# Side-chain changes in a minibinder against bacterial NAD(+) synthetase

The target was a bacterial NH(3)-dependent NAD(+) synthetase, the enzyme that completes NAD(+) biosynthesis. The sequence used may represent only one domain.

Target sequence: MTLQQQIIKALGAKPQINAEEEIRRSVDFLKSYLQTYPFIKSLVLGISGGQDSTLAGKLCQMAINELRQETGNESLQFIAVRLPYGVQADEQDCQDAIAFIQPDRVLTVNIKGAVLASEQALREAGIELERFCPWQ

The site consisted of largely hydrophobic β-strands with their flanking loops and helices. The 89-residue minibinder met it with its first strand, which paired with a target strand, and with its second helix.

Starting binder sequence: GLLMFEDADDGDTVTYRFHLPDDDIDAEAVADGLAANLRENGIDATVTVDPDDPRTITVTGPLERDEEIIAAVAAEAVALLAVLARRRQ

This is the structural model for those sequences.
């Protein structure tokens, strides 16, 4: 399966031609953005192991790879931030995402405390929440 | 997802910008919460909403705390998105 085919599968039921155009458009946008701000050295994205973040991360790494090759600017890098929720229940999904993306750097941050605090603040404001585990 | 950019202007500070995924998110509340979190961890950082783009938050702090700043920003952003995804059900 080609890289483009893998990305199209991640985008779901979109027509194959439109998905390839969307991928190219997204990568070109990121490259143009980086060239507009020449002091930017890195793109940084949180990777949860879900399809949306995995696709975004791959597009970021593609843009960095292409621009690094085109300009010779070896300072350009993509940094994937792993965001495990407490216990490593979604470790395989994160590992699969990282293997697919092949990011220049990986950082790991546990976010369980931040999620619980946000849930509590919303409940204290009277907002009802359904039970949620973002890493299942 | 959320995109963040590193922009180091000198040897002492680092700056990150990230884009909120939805206009419904109160960007000032996110910025305030992130600033409070960084402050509670002893990180002297400034967090502001971009005056020209109300969905963009800028974090500037000491370069020696760079990895902690990235971690705090990413954790807050993903926690917010996870909680807001539950609201939309």
């Amino acid at each position: 399966m080609t890289l483009q085919q893998q990305i199209i599968k991640a985008l779901g039921a979109k027509p194959q031609i439109n998905a390839e155009e969307e991928i190219r458009r997204s990568v070109d946008f990121l490259k143009s953005y980086l060239q507009t701000y020449p002091f930017i050295k890195s793109l940084v994205l949180g990777i949860s192991g879900g399809q949306d973040s995995t696709l975004a991360g791959k597009l970021c790494q593609m843009a960095i790879n292409e621009l690094r090759q085109e300009t010779g600017n070896e300072s350009l890098q993509f940094i994937a931030v792993r965001l495990p929720y407490g216990v490593q229940a979604d470790e395989q999904d994160c590992q699969d995402a990282i293997a697919f993306i092949q990011p220049d750097r990986v950082l790991t941050v546990n976010i369980k405390g931040a999620v619980l605090a946000s849930e509590q603040a919303l409940r204290e404001a009277g907002i009802e929440l359904e039970r949620f585990c973002p890493w299942q | 997802g959320l995109l963040m950019f590193e922009d180091a202007d000198d040897g002492d500070t680092v700056t990150y910008r990230f884009h909120l995924p939805d206009d419904d998110i109160d960007a000032e509340a996110v910025a305030d919460g992130l600033a409070a979190n960084l402050r509670e961890n002893g990180i002297d950082a400034t967090v502001t909403v971009d005056p020209d783009d109300p969905r963009t938050i800028t974090v500037t702090g000491p370069l020696e705390r760079d990895e902690e700043i990235i971690a705090a920003v990413a954790a807050e952003a993903v926690a917010l998105l996870a909680v807001l995804a539950r609201r939309r059900q």

All structures and outcomes here were model predictions, and experiments might show different effects on binding. Each design made one change to the incumbent, the best binder up to that point, and was compared with it. The starting sequence was the first incumbent.

1. With E67F, in the binder's second helix, the modelled interface deteriorated. The glutamate had formed a salt bridge with target R105 and rested against target L107, whereas the variant could not be placed reliably. Phenylalanine cannot supply a countercharge for the arginine, which may have been the cost.

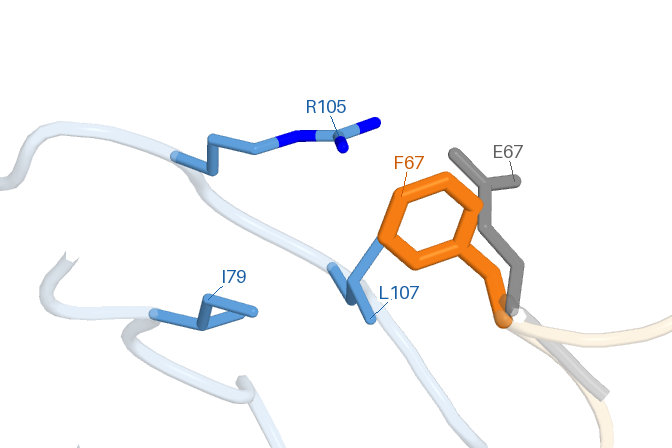
E67F beside target I79, R105 and L107, with the old side chain in gray, the new one in orange and target residues in blue. Each close-up shows one of several predicted models, with close polar atoms joined by dashes; only those that persist from model to model count as bonds in the text.

2. F5S, in the first strand, caused the modelled interface to deteriorate. The ring had nestled among target Y33, I40 and L43, and no dependable binding arrangement emerged without it. Small, polar serine probably left this hydrophobic patch uncovered.

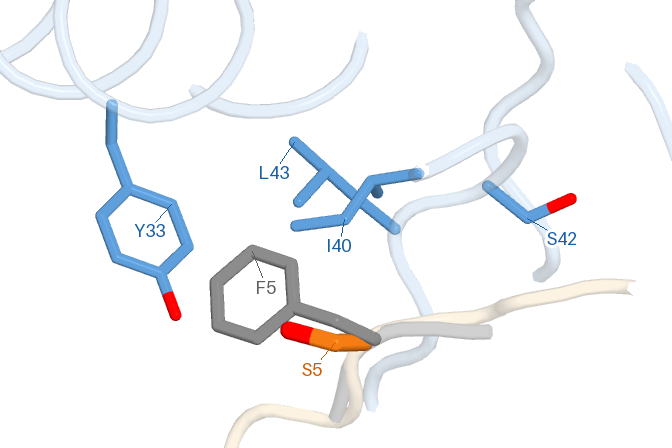
F5S, laid onto the earlier design's pose, with target Y33, I40, S42 and L43.

3. The modelled interface deteriorated with E6D, at the next strand position. Binder E6 had made backbone hydrogen bonds with target K41 and S42, plus a further hydrogen bond to S42. The variant's placement was uncertain. Aspartate keeps the charge, so its shorter reach or poorer suitability for β-strands was a likelier cause.

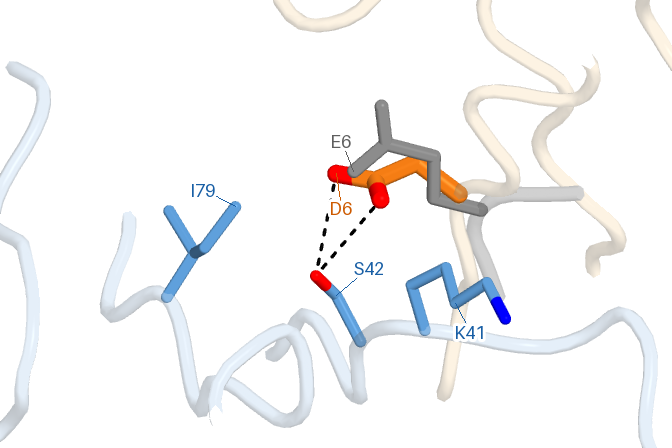
E6D with target K41, S42 and I79.

4. E67W put tryptophan into the second helix, and the modelled interface deteriorated. No trustworthy pose remained to show whether the ring could take over the glutamate's contact with target L107. As with phenylalanine, aromatic bulk apparently did not compensate for removing the charged partner of target R105.

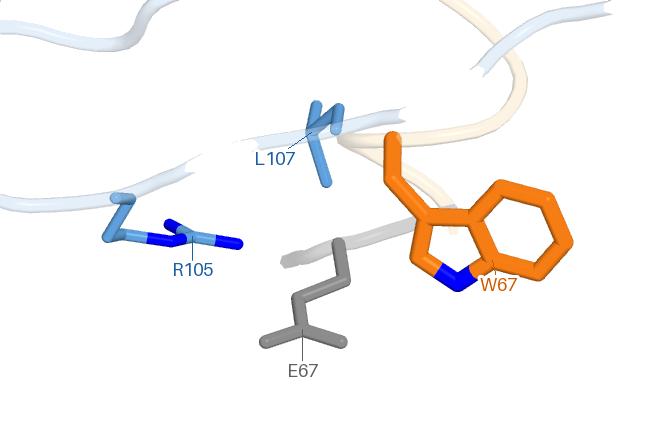
E67W alongside target R105 and L107.

5. After I70R, about a turn further along that helix, the modelled interface deteriorated. Isoleucine had lain against target L107, while the arginine variant had no well-defined position on the target. A charged group is costly to bury, and this nonpolar surface probably offered little in return.

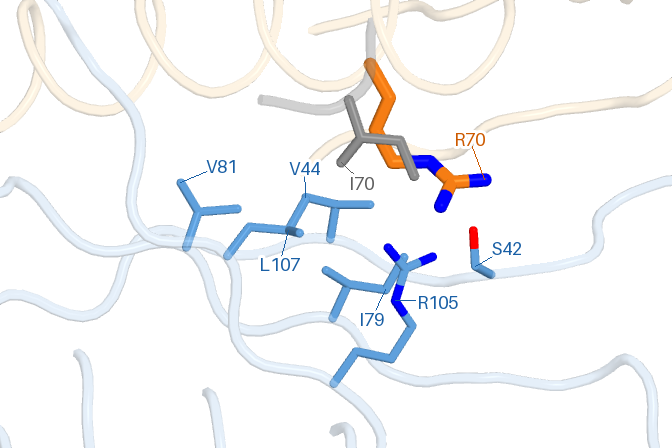
I70R among target V44, I79, V81, R105 and L107.

6. E67Y also made the modelled interface deteriorate, leaving the binding geometry unresolved. Tyrosine can form hydrogen bonds, but it cannot reproduce the salt bridge to target R105. All three aromatic replacements thus fared alike, although they did not separate the effect of lost charge from that of added bulk.

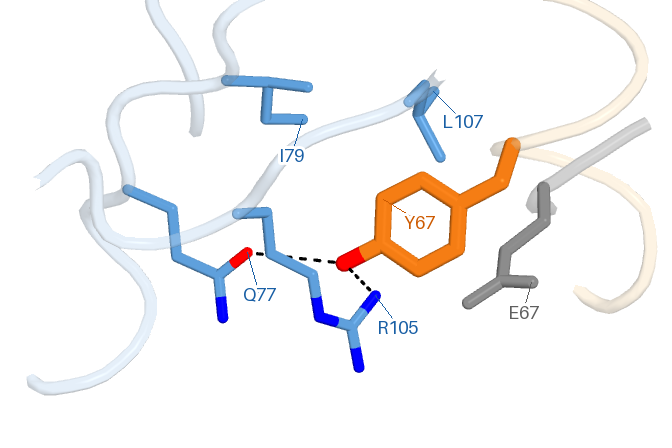
E67Y with target Q77, I79, R105 and L107.

7. R17L, in the second strand, left the modelled interface about the same. Neither arginine nor leucine touched the target consistently, which probably explained the tolerance. Elsewhere, binder E6 lost its backbone hydrogen bond with target S42 without evident penalty. The change was not retained.

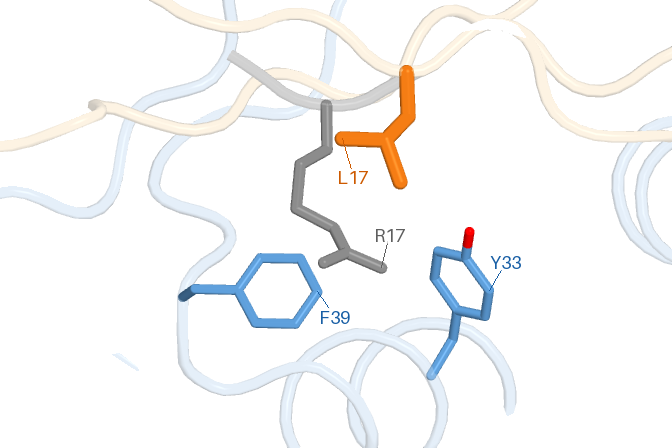
R17L shown with target Y33 and F39.

8. With D7N, in the first strand, the modelled interface held steady, and the incumbent stayed. Aspartate and asparagine both leaned on target F39. They are similar in size and shape, so the result suggested that this contact did not depend on a negative charge.

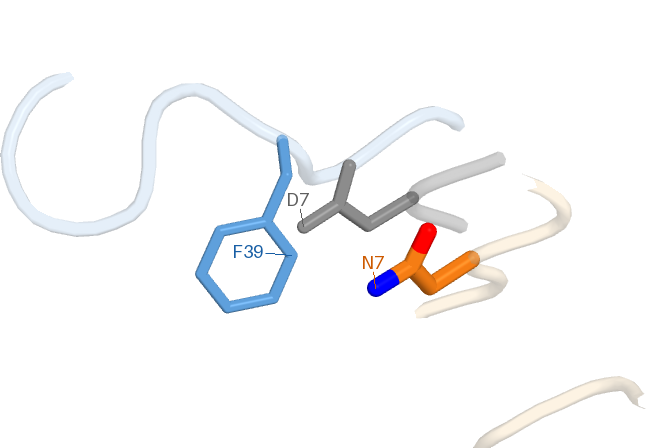
D7N beside target F39.

9. The modelled interface deteriorated when M4H altered the first strand. Methionine had engaged target V44 through both a backbone hydrogen bond and packing, and the variant could not be positioned with confidence. A rigid, polar imidazole was presumably a poorer partner for valine than a flexible, nonpolar chain.

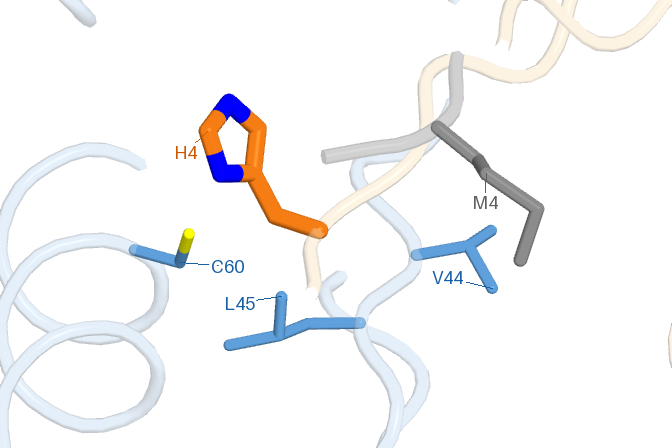
M4H, superimposed on the earlier design's pose, with target V44, L45 and C60.

10. M4Q likewise led the modelled interface to deteriorate, and no reliable complex was predicted. Glutamine approximates methionine's length and flexibility but ends in a polar amide. Taken with histidine, it pointed to a need for hydrophobic character beside target V44, since all three residues offer the same backbone groups.

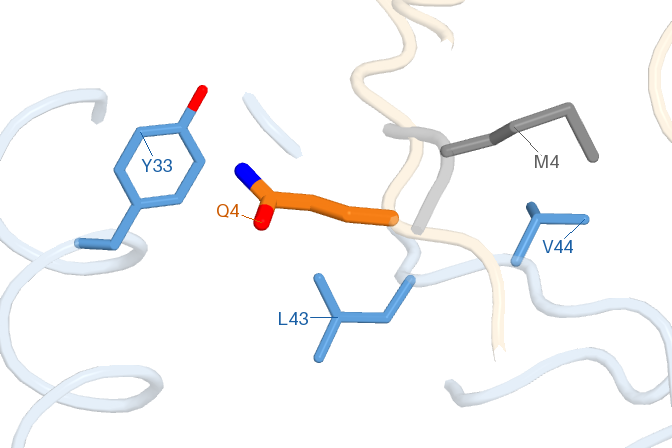
M4Q, laid onto the earlier design's pose, with target Y33, L43 and V44.

11. R86V, near the end of the second helix, made no appreciable difference to the modelled interface. Arginine had contacted target L129 and E130, while valine lay against target E130 and F132. One peripheral contact seemed to substitute for another, and the change was not carried forward.

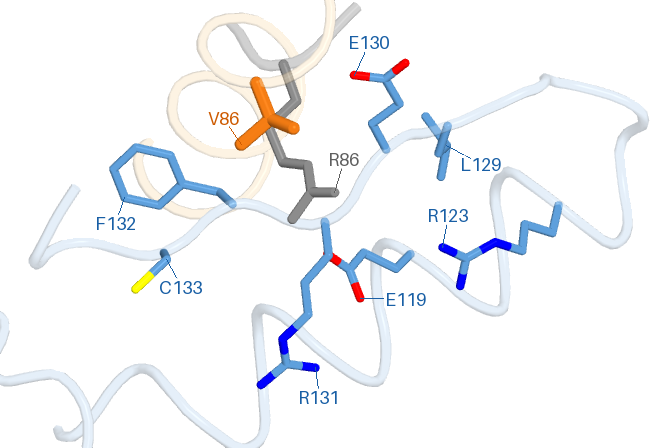
R86V with nearby target residues, including L129, E130 and F132.

12. The modelled interface was essentially unchanged by Q89H, at the binder's C-terminus. Glutamine had only grazed target E130, and histidine made no persistent contact, so there was probably little to lose. The starting sequence remained the incumbent.

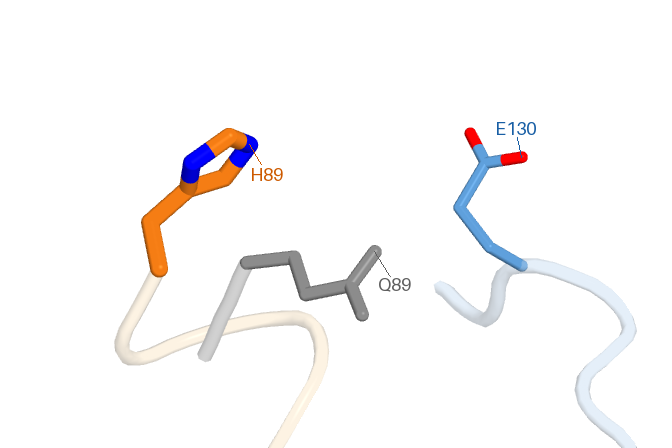
Q89H shown with target E130.

13. E6R reversed a charge in the first strand, and the modelled interface improved greatly. Arginine preserved the backbone hydrogen bonds with target K41 and S42, and packing against S42 replaced the glutamate's additional hydrogen bond. It also lay near target R105, a like charge that would ordinarily repel it, so the contacts did not readily explain the gain. This design became the incumbent.

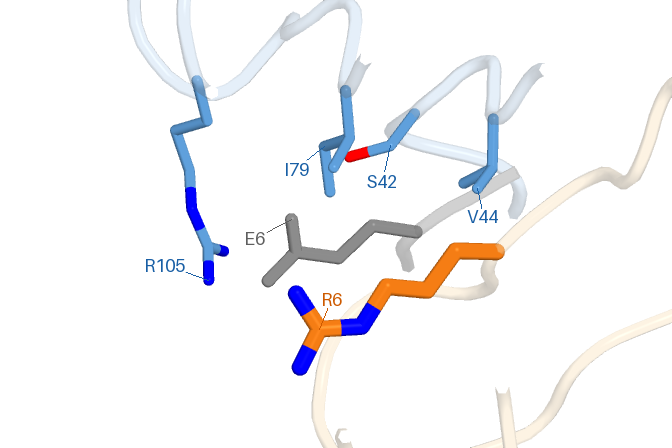
E6R with target S42, V44, I79 and R105.

14. When F5V was added to the new incumbent, the modelled interface deteriorated. Phenylalanine had spanned target Y33, I40 and L43, but valine reached only I40. Binder A8 also lost its contact with target K41, and binder H19 its hydrogen bond to target Y33. A new salt bridge from binder D9 to target K41 and packing of binder Y16 against target V44 did not make up the difference. Valine is hydrophobic and suits strands, so, like serine, it was probably too small.

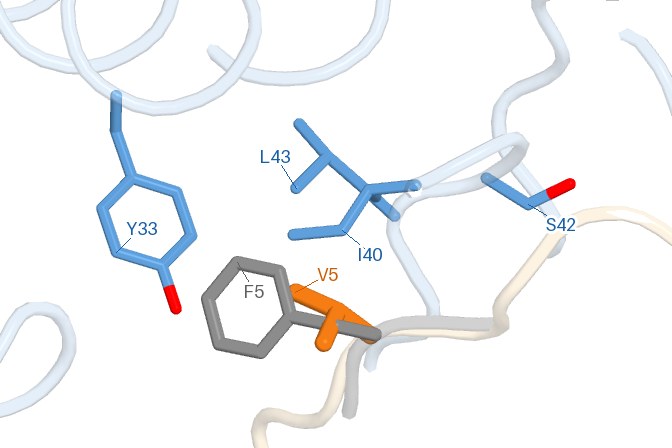
F5V among target Y33, I40, S42 and L43.

15. With I70W, the modelled interface deteriorated sharply. In the incumbent, this helix residue sat against target V81, whereas tryptophan touched target V44, V81 and L83. Wider contact did not mean a better fit: the indole may have crowded the space between helix and sheet. Arginine, also larger than isoleucine, could have met the same difficulty.

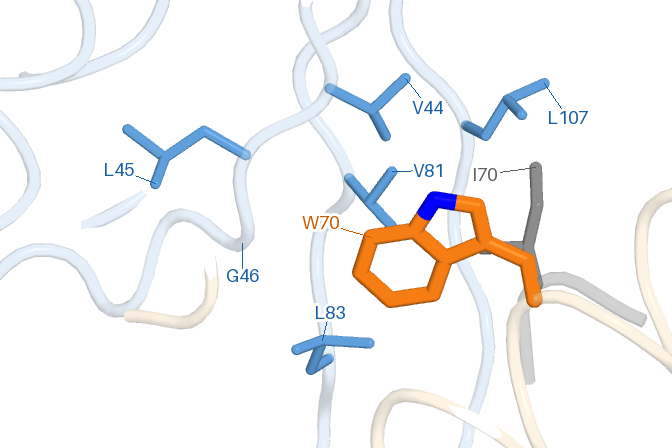
I70W with target V44, V81, L83 and L107.

16. E76F, midway along the second helix, improved the modelled interface. Glutamate had hydrogen-bonded to target S118 and touched target L122. Phenylalanine gave up that bond and packed against both, plausibly offering the leucine a better nonpolar partner. Binder I70 also gained contacts with target V44 and L107, while binder A74 lost its contact with target L83. The change was carried forward with E6R.

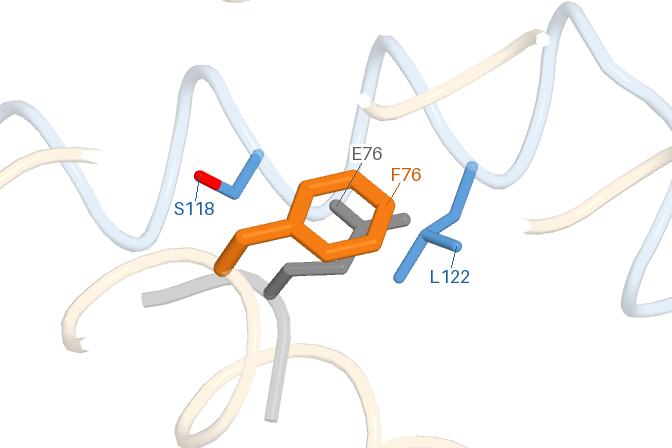
E76F beside target S118 and L122.

17. The modelled interface improved with V78D, in the same helix. Valine had rested on target V115, and aspartate instead met L83 in a target loop. Packing was lost between binder R6 and target S42, and between binder A79 and target S118. These contacts gave no clear reason for the benefit, as the new charge had no evident partner. V78D joined the incumbent.

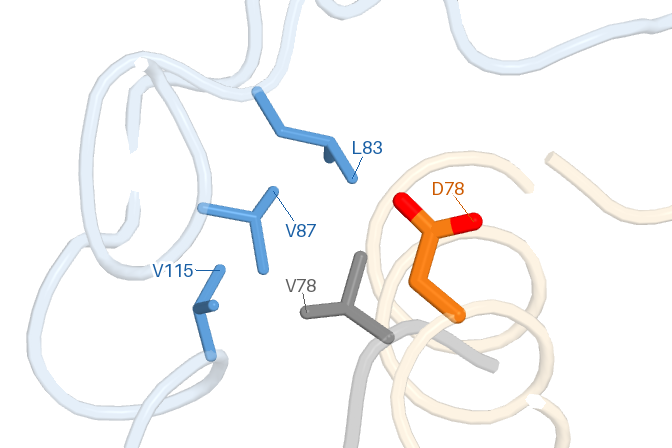
V78D with target L83, V87 and V115.

18. L80Y enlarged a side chain further along the helix, and the modelled interface deteriorated. Tyrosine kept the leucine's contact with target L122 and extended to target L129, but the binder shifted on the target. Accommodating the ring may have disturbed the fit elsewhere, and leucine was retained.

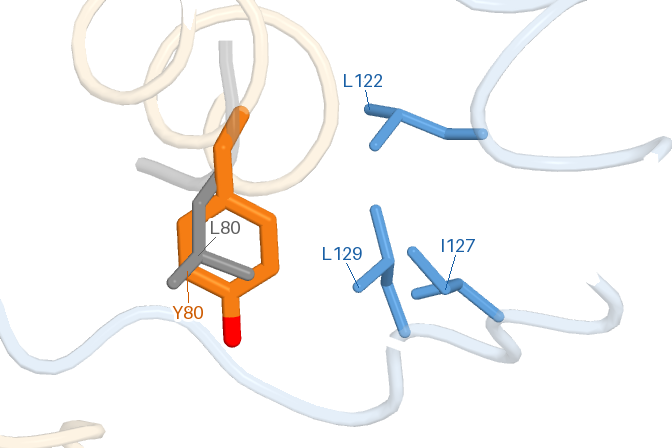
L80Y alongside target L122, I127 and L129.

The best design overall was the seventeenth, which combined E6R, E76F and V78D. Its modelled interface was greatly improved over that of the starting binder and was predicted with confidence.

Final binder sequence: GLLMFRDADDGDTVTYRFHLPDDDIDAEAVADGLAANLRENGIDATVTVDPDDPRTITVTGPLERDEEIIAAVAAFADALLAVLARRRQ

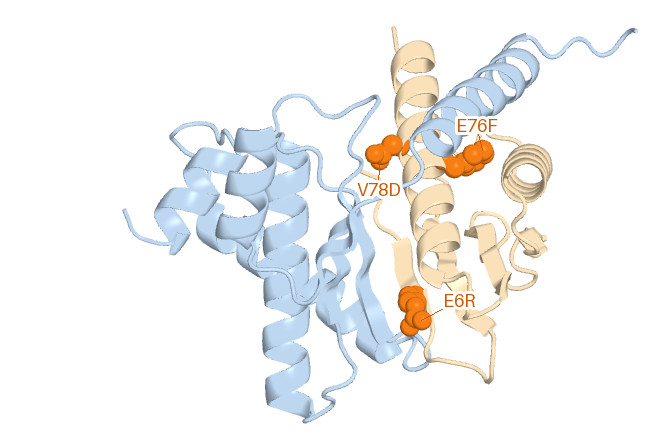
The final complex, with the target in pale blue, the binder in pale orange and the side chains that differ from the start as orange spheres.

Against this target, the predictions favored a paired strand supported by hydrophobic side chains. Binder M4, R6 and A8 made backbone hydrogen bonds along the target stretch from F39 to V44. Binder position 4 preferred nonpolar methionine beside target V44, and position 5 a large aromatic ring spanning target Y33, I40 and L43. At binder position 6, arginine was much preferred to glutamate, and glutamate to aspartate, although the contacts did not account for arginine's advantage.

Along the binder's second helix, the predictions favored isoleucine at position 70, against target V44, V81 and L107, and phenylalanine at 76 with leucine at 80, both against target L122. Aspartate was preferred to valine at 78, for unclear reasons. Glutamate was preferred to aromatics at 67, though this was tested only in the starting binder and its salt bridge to target R105 was absent from the final complex. The changes to avoid, by these predictions, were polar residues at binder position 4, small ones at 5, aromatics at 67, charge or extra bulk at 70, and tyrosine at 80, even where a larger side chain reached more of the target.